Q: A tyrosine sits on a helix of this bacterial nucleotidyltransferase, with a loop on one side and leucines and glutamates nearby. How does an 89-residue minibinder meet that surface?

Target: MATSLDRDKEAVLRALRPYLEGTGTRLFLFGSFARGEGRQASDLDLALLSPVPLKDLMPLLREALEEAPVVRRVDLVDLAEAEPAFRERVLREGVLWAEF

Starting binder: METPAEIRRYRRLFRRVRLAYATYNHRLALGMPVERAARYFAADAEEAVRVHRARGGSREQLRRLQRDARKEFRSPEILAILDEVVRRH

Modelled complex:
Amino acid sequence: MATSLDRDKEAVLRALRPYLEGTGTRLFLFGSFARGEGRQASDLDLALLSPVPLKDLMPLLREALEEAPVVRRVDLVDLAEAEPAFRERVLREGVLWAEF
Amino acid sequence: METPAEIRRYRRLFRRVRLAYATYNHRLALGMPVERAARYFAADAEEAVRVHRARGGSREQLRRLQRDARKEFRSPEILAILDEVVRRH
């Protein structure tokens, strides 16, 4: 179980790092896995926070993740453009996976 | 003459280069010096082109990449970097 999520994490990081390295962007896991409620079939809920909103970069990053060897369906959110309450909840309850 | 696999291969190539250019602009918006941001672009473009060629992608598709980038990218410096990357492969 942990091995499958760990593999997905590694695949996500490998896919995103070339494009986010040096930007100070943080990547968070949120949703069921962050709450300790994740199952093998659960979606992988991910959020990015860059010092400047990612905007047009987001669709391209989603496409890069769709091409990566990630088993789970990935949901990727830009926290800079998310509702403030949701952003605060992710920052409070999310698991930091990486800082680029 | 293009097969579906060749079409998908080219779309992947241009998508990765477009992502590199979008990231270049994002790095500039963060205040990164142009020279440093350009080096990230060059590295990303080099890798995308290298992988494309290693997987049987054609030099003609690299020339198409240059044409498509000219339609979409606004930075002469980035276009010059891409031209040099293509020339080397």

A: Mostly with its first helix, while its second reaches the target's Tyr19 and Glu21. All structures and binding effects here are model predictions, so experiments might show something different.

Q: Does putting glutamate in place of both the binder's Leu19 and Asp44 cost any binding?

A: Yes, a large predicted loss, with no reliable pose. Leu19 packs against the target's Tyr19, Leu60 and Leu61, and Asp44 against Tyr19. Burying charge in that greasy patch is probably costly, though the swaps aren't tested separately.

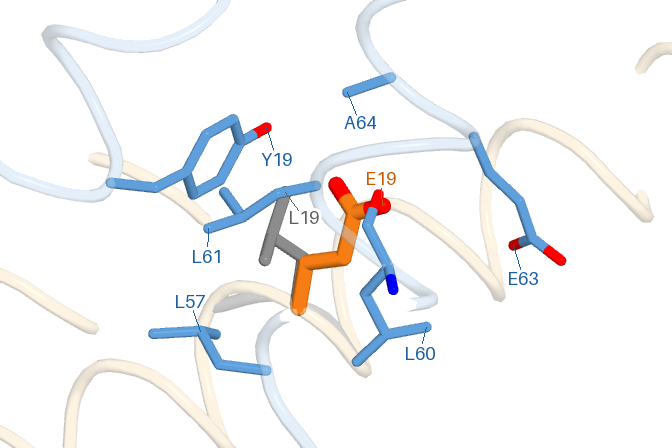
Glutamate (orange) in place of Leu19 (gray), overlaid on the earlier pose near target Tyr19, Leu60 and Leu61 (blue). The close-ups each come from a single predicted structure, whose polar contacts are dashed; the description keeps to bonds found in a majority of the models.

Q: Do phenylalanine in place of Leu19, glycine in place of Ala20 and histidine in place of Asp44 weaken or strengthen the grip?

A: They weaken the predicted grip sharply, leaving the placement uncertain. All three positions face the target's Tyr19, Ala20 only marginally. Rings may crowd it, and glycine may loosen the helix.

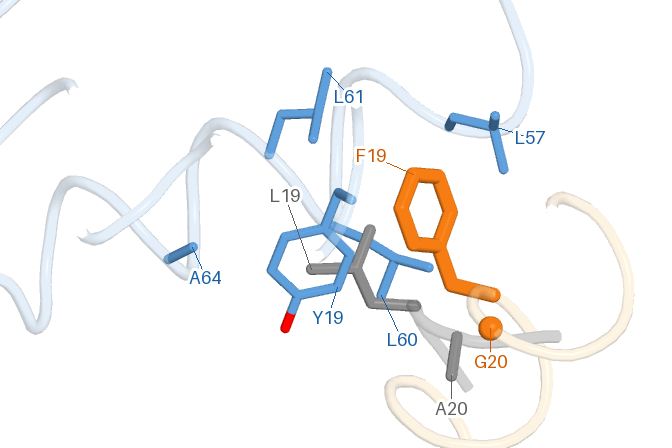
Phenylalanine in place of Leu19 and glycine in place of Ala20, near target Tyr19 and Leu60.

Q: Does glutamine in place of Arg27 make the association less stable?

A: Yes, far less stable in the model, with no convincing pose. Arg27 hydrogen-bonds to the backbone of the target's Glu21 and rests on its Thr23. Glutamine can donate hydrogen bonds too, but probably lacks the reach or the charge.

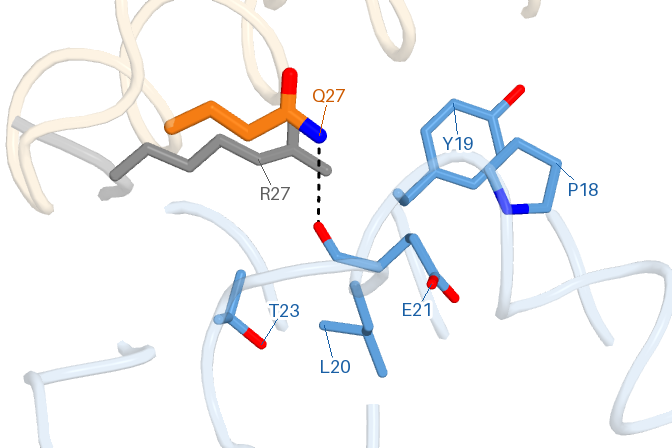
Glutamine in place of Arg27, near target Glu21 and Thr23.

Q: Is there a cost to valine in place of Leu19, histidine in place of Arg27 and serine in place of Asp44?

A: Yes, predicted binding falls steeply and docking becomes uncertain. Losing Arg27 could suffice, though the shorter valine may also fall short of the target's leucines.

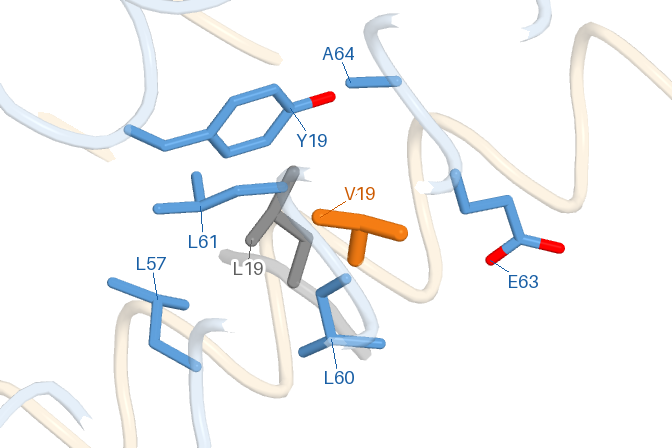
Valine in place of Leu19, near target Tyr19, Leu60 and Leu61.

Q: Does valine in place of Leu30 loosen or tighten the grip?

A: It tightens the predicted grip, making this the best design so far. Valine keeps leucine's packing on the target's Thr23 and Pro51 but gives up Val52, and the binder's Leu19 loses the target's Leu61. The contacts don't explain the gain.

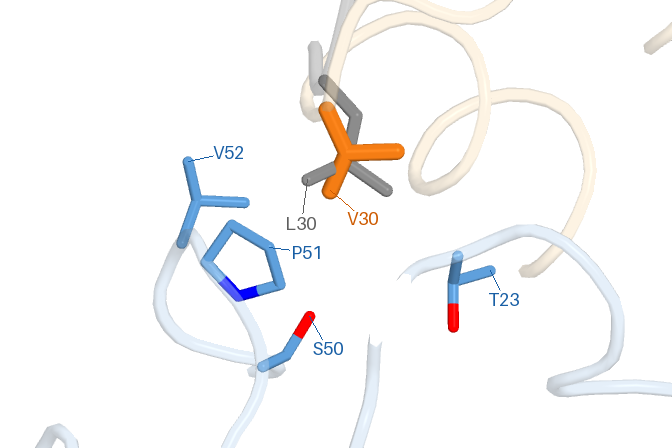
Valine in place of Leu30, beside target Thr23, Pro51 and Val52.

Q: With Val30 kept, do asparagine in place of Arg12, phenylalanine in place of Ala22 and phenylalanine in place of Val30 destabilize the association?

A: Yes, greatly, by prediction, and no dependable pose remains. Arg12 only grazes the target's Glu67, and Ala22 its Leu57 and Leu60, while Val30 sits against its Thr23 and Pro51. Either new ring could be too bulky.

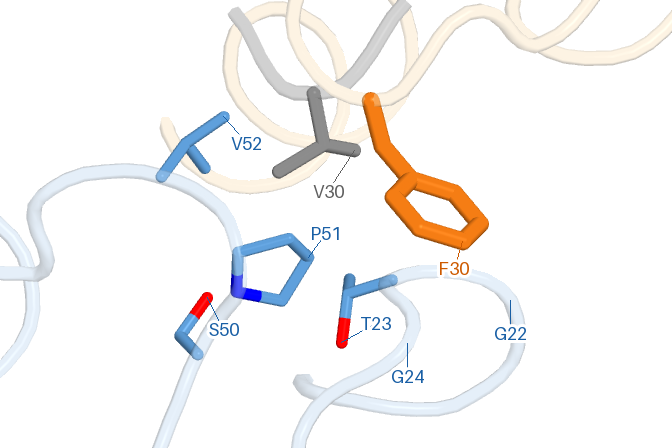
Phenylalanine in place of Val30, near target Thr23, Pro51 and Val52.

Q: Do alanine in place of the binder's Thr23, valine in place of Met32 and methionine in place of Tyr40 cost anything?

A: No, they bring a large predicted gain, and all carry forward. Positions 23 and 40 still pack on the target's Tyr19 and Glu21 respectively, while position 32 draws back from its Gly22. The binder's Ala22 now packs on the target's Leu57, and Arg27 on Tyr19. Smaller side chains may allow closer seating, but no single swap can be credited.

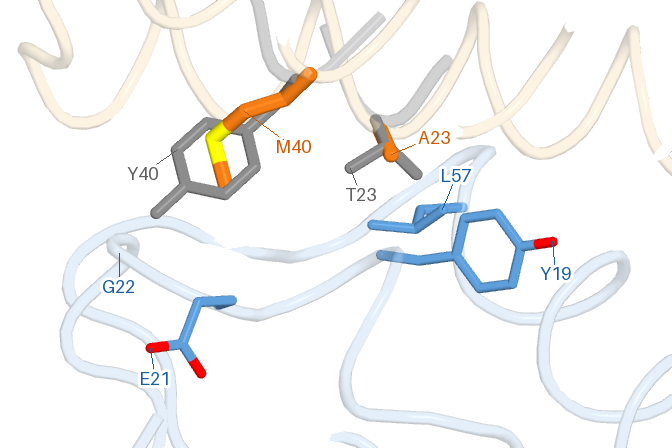
Alanine in place of Thr23 and methionine in place of Tyr40, beside target Tyr19 and Glu21.

Q: Which way does the grip go with tryptophan in place of Arg27 and histidine in place of Met40?

A: It is predicted to be much weaker, without a trustworthy pose. In the best design so far, Arg27 bonds to the target's backbone at Pro18 and Glu21, and Met40 lies against Glu21. A rigid indole is unlikely to reproduce arginine's bonds.

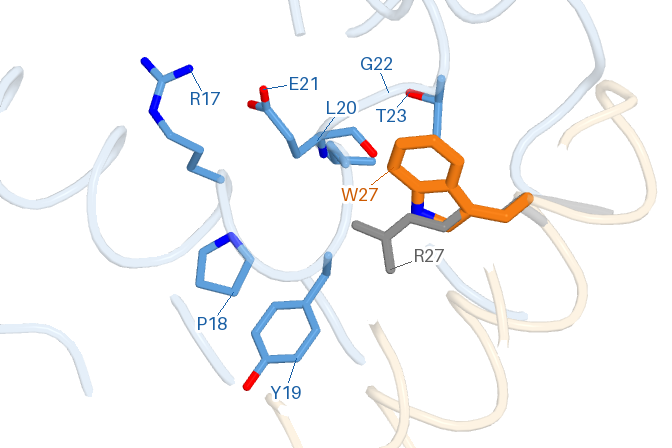
Tryptophan in place of Arg27, overlaid on the earlier pose near target Pro18, Tyr19 and Glu21.

Q: Is the association less stable with tyrosine in place of Arg12 and valine in place of His26?

A: Yes, much less in the model. Tyrosine loses Arg12's salt bridge to the target's Glu67. Valine keeps His26's packing on the target's Thr23, Leu54 and Leu57, but loses Val52 and the hydrogen bond to Ser50. The binder's Ala29 picks up Val52, yet Arg27 and Asp44 slip off Tyr19. Nonpolar packing alone may not replace histidine.

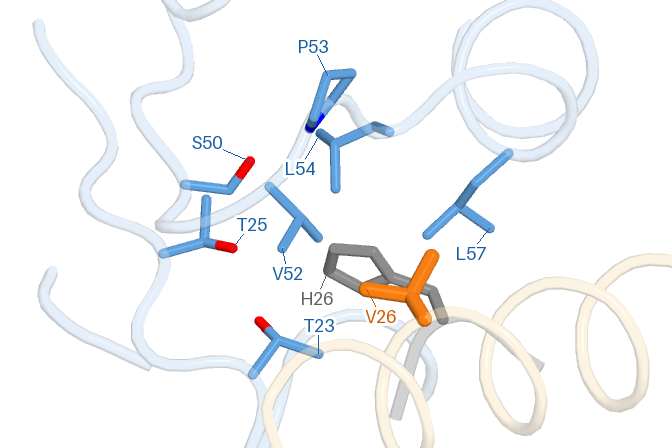
Valine in place of His26, among target Ser50, Val52, Leu54 and Leu57.

Q: Is binding lost with asparagine in place of both Arg16 and Arg27, and alanine in place of Arg36?

A: Yes, the predicted loss is large and the pose unresolved. Arg16 merely brushes the target's Tyr19, and Arg36 its Gly22. The likeliest cause is that Asn27 is too short for arginine's backbone bonds.

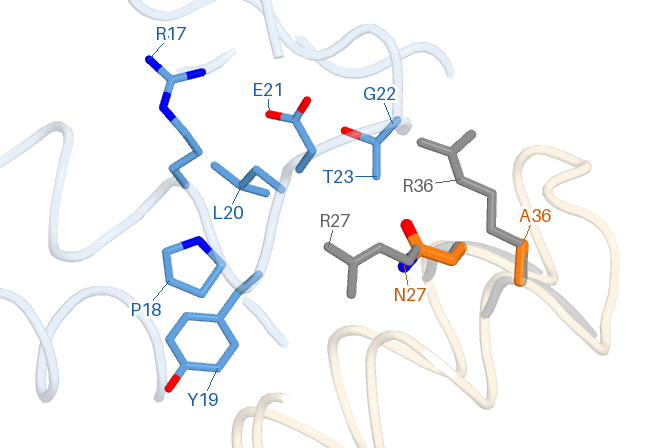
Asparagine in place of Arg27 and alanine in place of Arg36, overlaid on the earlier pose near target Pro18, Glu21 and Gly22.

Q: Does phenylalanine in place of Arg36 alone weaken or strengthen the grip?

A: It weakens the predicted grip severely, with no credible docking. Arg36's faint contact with the target's Gly22 doesn't explain that. Its charge may matter near the target's Glu21.

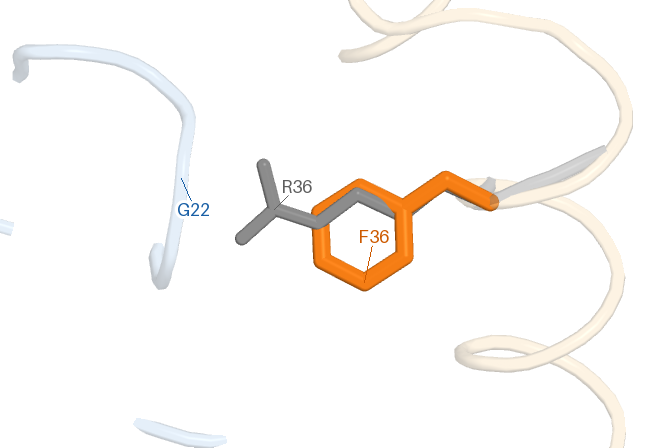
Phenylalanine in place of Arg36, overlaid on the earlier pose near target Gly22.

Q: Does lysine in place of Asn25 reduce the association's stability?

A: No, predicted stability is about the same, and Asn25 stays. Neither side chain makes lasting contact with the target.

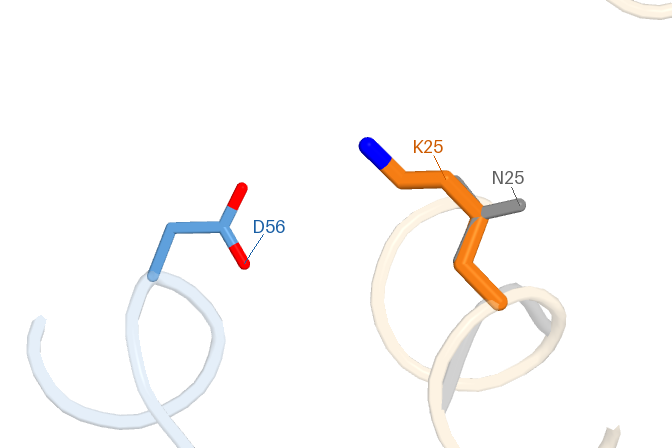
Lysine in place of Asn25, with target Asp56.

Q: Do methionine in place of Arg12 and tyrosine in place of Asp44 cost binding?

A: Yes, predicted binding drops. Methionine gives up the salt bridge to the target's Glu67, although the binder's Arg16 takes it over. Tyr44 hydrogen-bonds to the target's Tyr19, replacing aspartate's packing on Pro18 and Tyr19. Arg27 loses its hold on those same residues, perhaps displaced by the new ring.

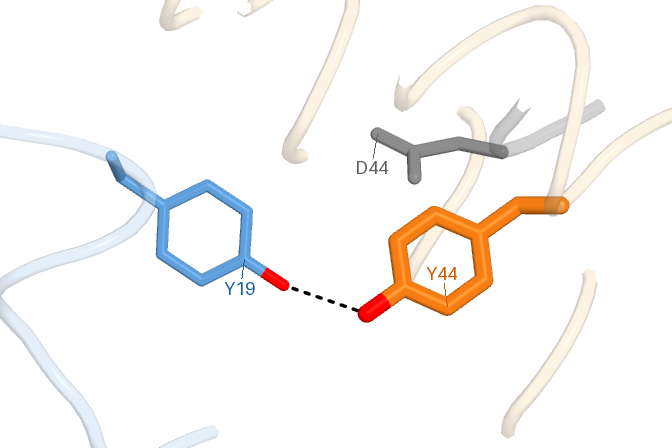
Tyrosine in place of Asp44 beside target Tyr19, with the old binder overlaid on the new pose.

Q: Do methionine in place of Ala23 and lysine in place of Ala29 loosen or tighten the grip?

A: They loosen it greatly in the model, and no clear pose emerges. Ala29 hardly reaches the target's Val52, but Ala23 lies against its Tyr19, where methionine may not fit.

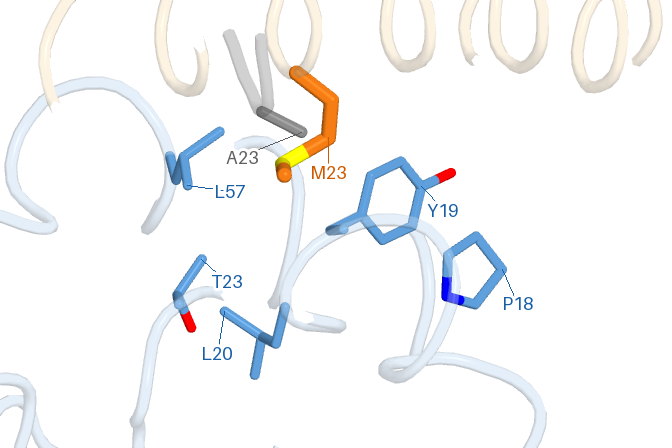
Methionine in place of Ala23, near target Pro18, Tyr19 and Leu20.

Q: Do phenylalanine in place of Arg15, isoleucine in place of Leu19 and glutamate in place of Ala20 make the association less stable?

A: Yes, far less by prediction, with the placement in doubt. Arg15's salt bridges to the target's Glu63 and Glu67 become impossible, isoleucine changes the shape offered to its leucines, and glutamate puts charge near its Tyr19. Any could contribute.

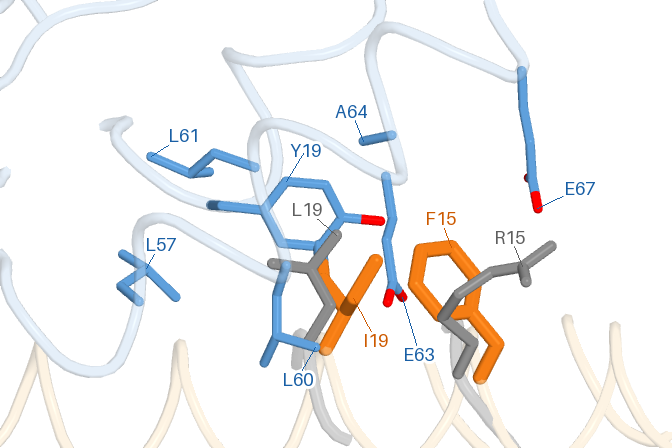
Isoleucine in place of Leu19 and phenylalanine in place of Arg15, near target Tyr19, Leu60, Glu63 and Glu67.

Q: Is there a price for lysine in place of both Arg15 and Arg27, with proline in place of Ala29?

A: Yes, predicted binding is weaker. Lys15 packs on the target's Glu63 without the salt bridges. Lys27 keeps the backbone bond to the target's Pro18 but loses Glu21 and Tyr19, suggesting that charge cannot fully replace arginine's forked tip. Pro29 packs on the target's Val52 but may strain the helix, and the binder's Ala22 leaves Leu57.

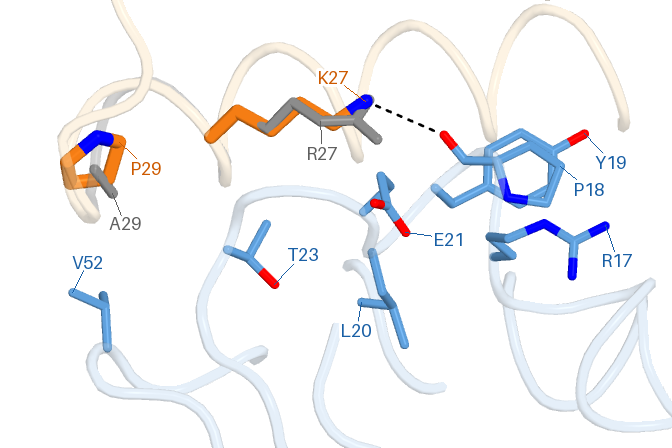
Lysine in place of Arg27 and proline in place of Ala29, near target Pro18, Glu21 and Val52.

Q: How does the grip change with glutamine in place of Arg12, leucine in place of Arg15 and tryptophan in place of Asp44?

A: It is expected to weaken sharply, with no settled pose. Both arginines that pair with the target's Glu67 are gone, and tryptophan may crowd its Pro18 and Tyr19.

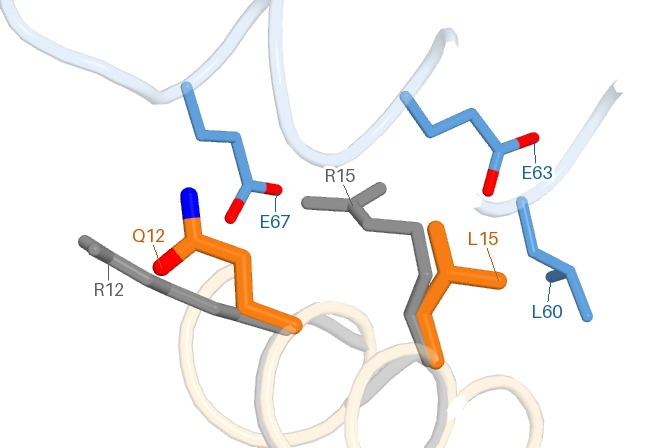
Leucine in place of Arg15 and glutamine in place of Arg12, overlaid on the earlier pose near target Glu63 and Glu67.

Q: Do leucine in place of Arg15 and asparagine in place of Asp44 destabilize the association?

A: No, it becomes more stable in the model, and both carry forward. Leu15 trades salt bridges for packing on the target's Glu63. Asn44 stays against the target's Tyr19 and hydrogen-bonds to the backbone of Pro18; its amide can donate to a carbonyl, as charged aspartate cannot. That may outweigh the lost bridges and the binder's Val30 leaving Val52, a contact it had regained, but neither swap is isolated.

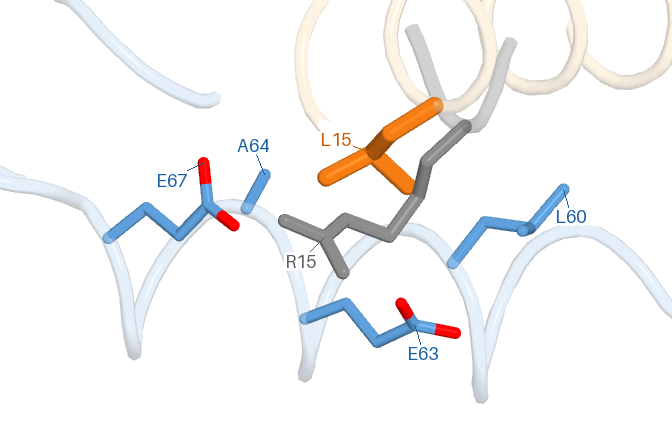
Leucine in place of Arg15, near target Leu60, Glu63 and Glu67.

Q: Does glutamine in place of Ala23 cost any binding?

A: Yes, a great deal by prediction, and the pose becomes unreliable. Alanine nestles against the target's Tyr19. Since threonine fits here but the methionine and glutamine mutants fare badly, space is probably limited.

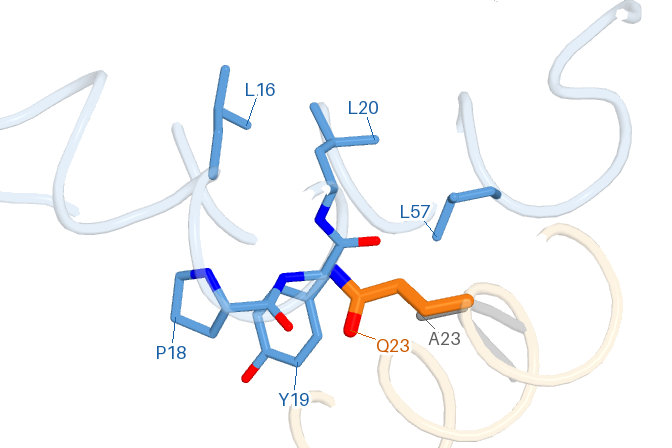
Glutamine in place of Ala23, overlaid on the earlier pose near target Pro18, Tyr19 and Leu20.

Q: Which design is best overall?

A: The one carrying Leu15, Ala23, Val30, Val32, Met40 and Asn44. Its interface is modelled with confidence, and its predicted binding is far better than the starting binder's.

Its sequence: METPAEIRRYRRLFLRVRLAYAAYNHRLAVGVPVERAARMFAANAEEAVRVHRARGGSREQLRRLQRDARKEFRSPEILAILDEVVRRH

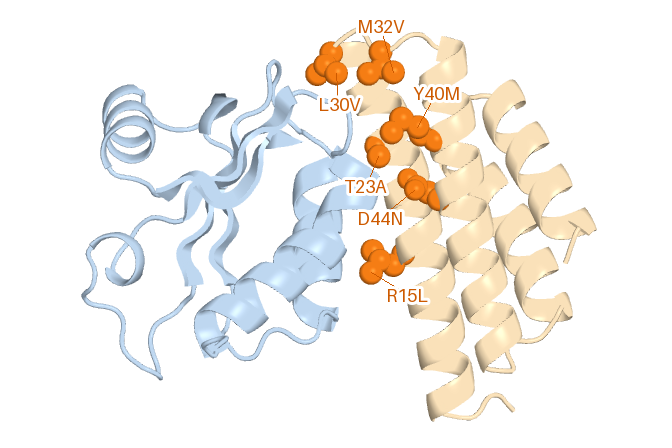
The final complex, with the target pale blue, the binder pale orange and the side chains changed from the start as orange spheres.

Q: What does this target want from a binder?

A: The predictions favor a close fit around its Tyr19. That means binder Leu19 spanning Tyr19, Leu60 and Leu61, a small residue at 23, and Arg27 bonding to the target's backbone at Pro18 and Glu21, with Asn44 also bonding to Pro18.

Nearby, they favor His26 for bonding to the target's Ser50 while packing among its Val52, Leu54 and Leu57. Compact Ala22 and Val30 suit the target's Leu57 and Pro51, and Met40 lies on its Glu21. At the acidic end, Arg12 pairs with the target's Glu67, while position 15 can be nonpolar.

They disfavor long side chains at 23, replacing Arg27, and phenylalanine in place of Arg36. Replacing Leu19 or His26, or putting rings at 44, also looks unfavorable, though that evidence comes only from combined swaps.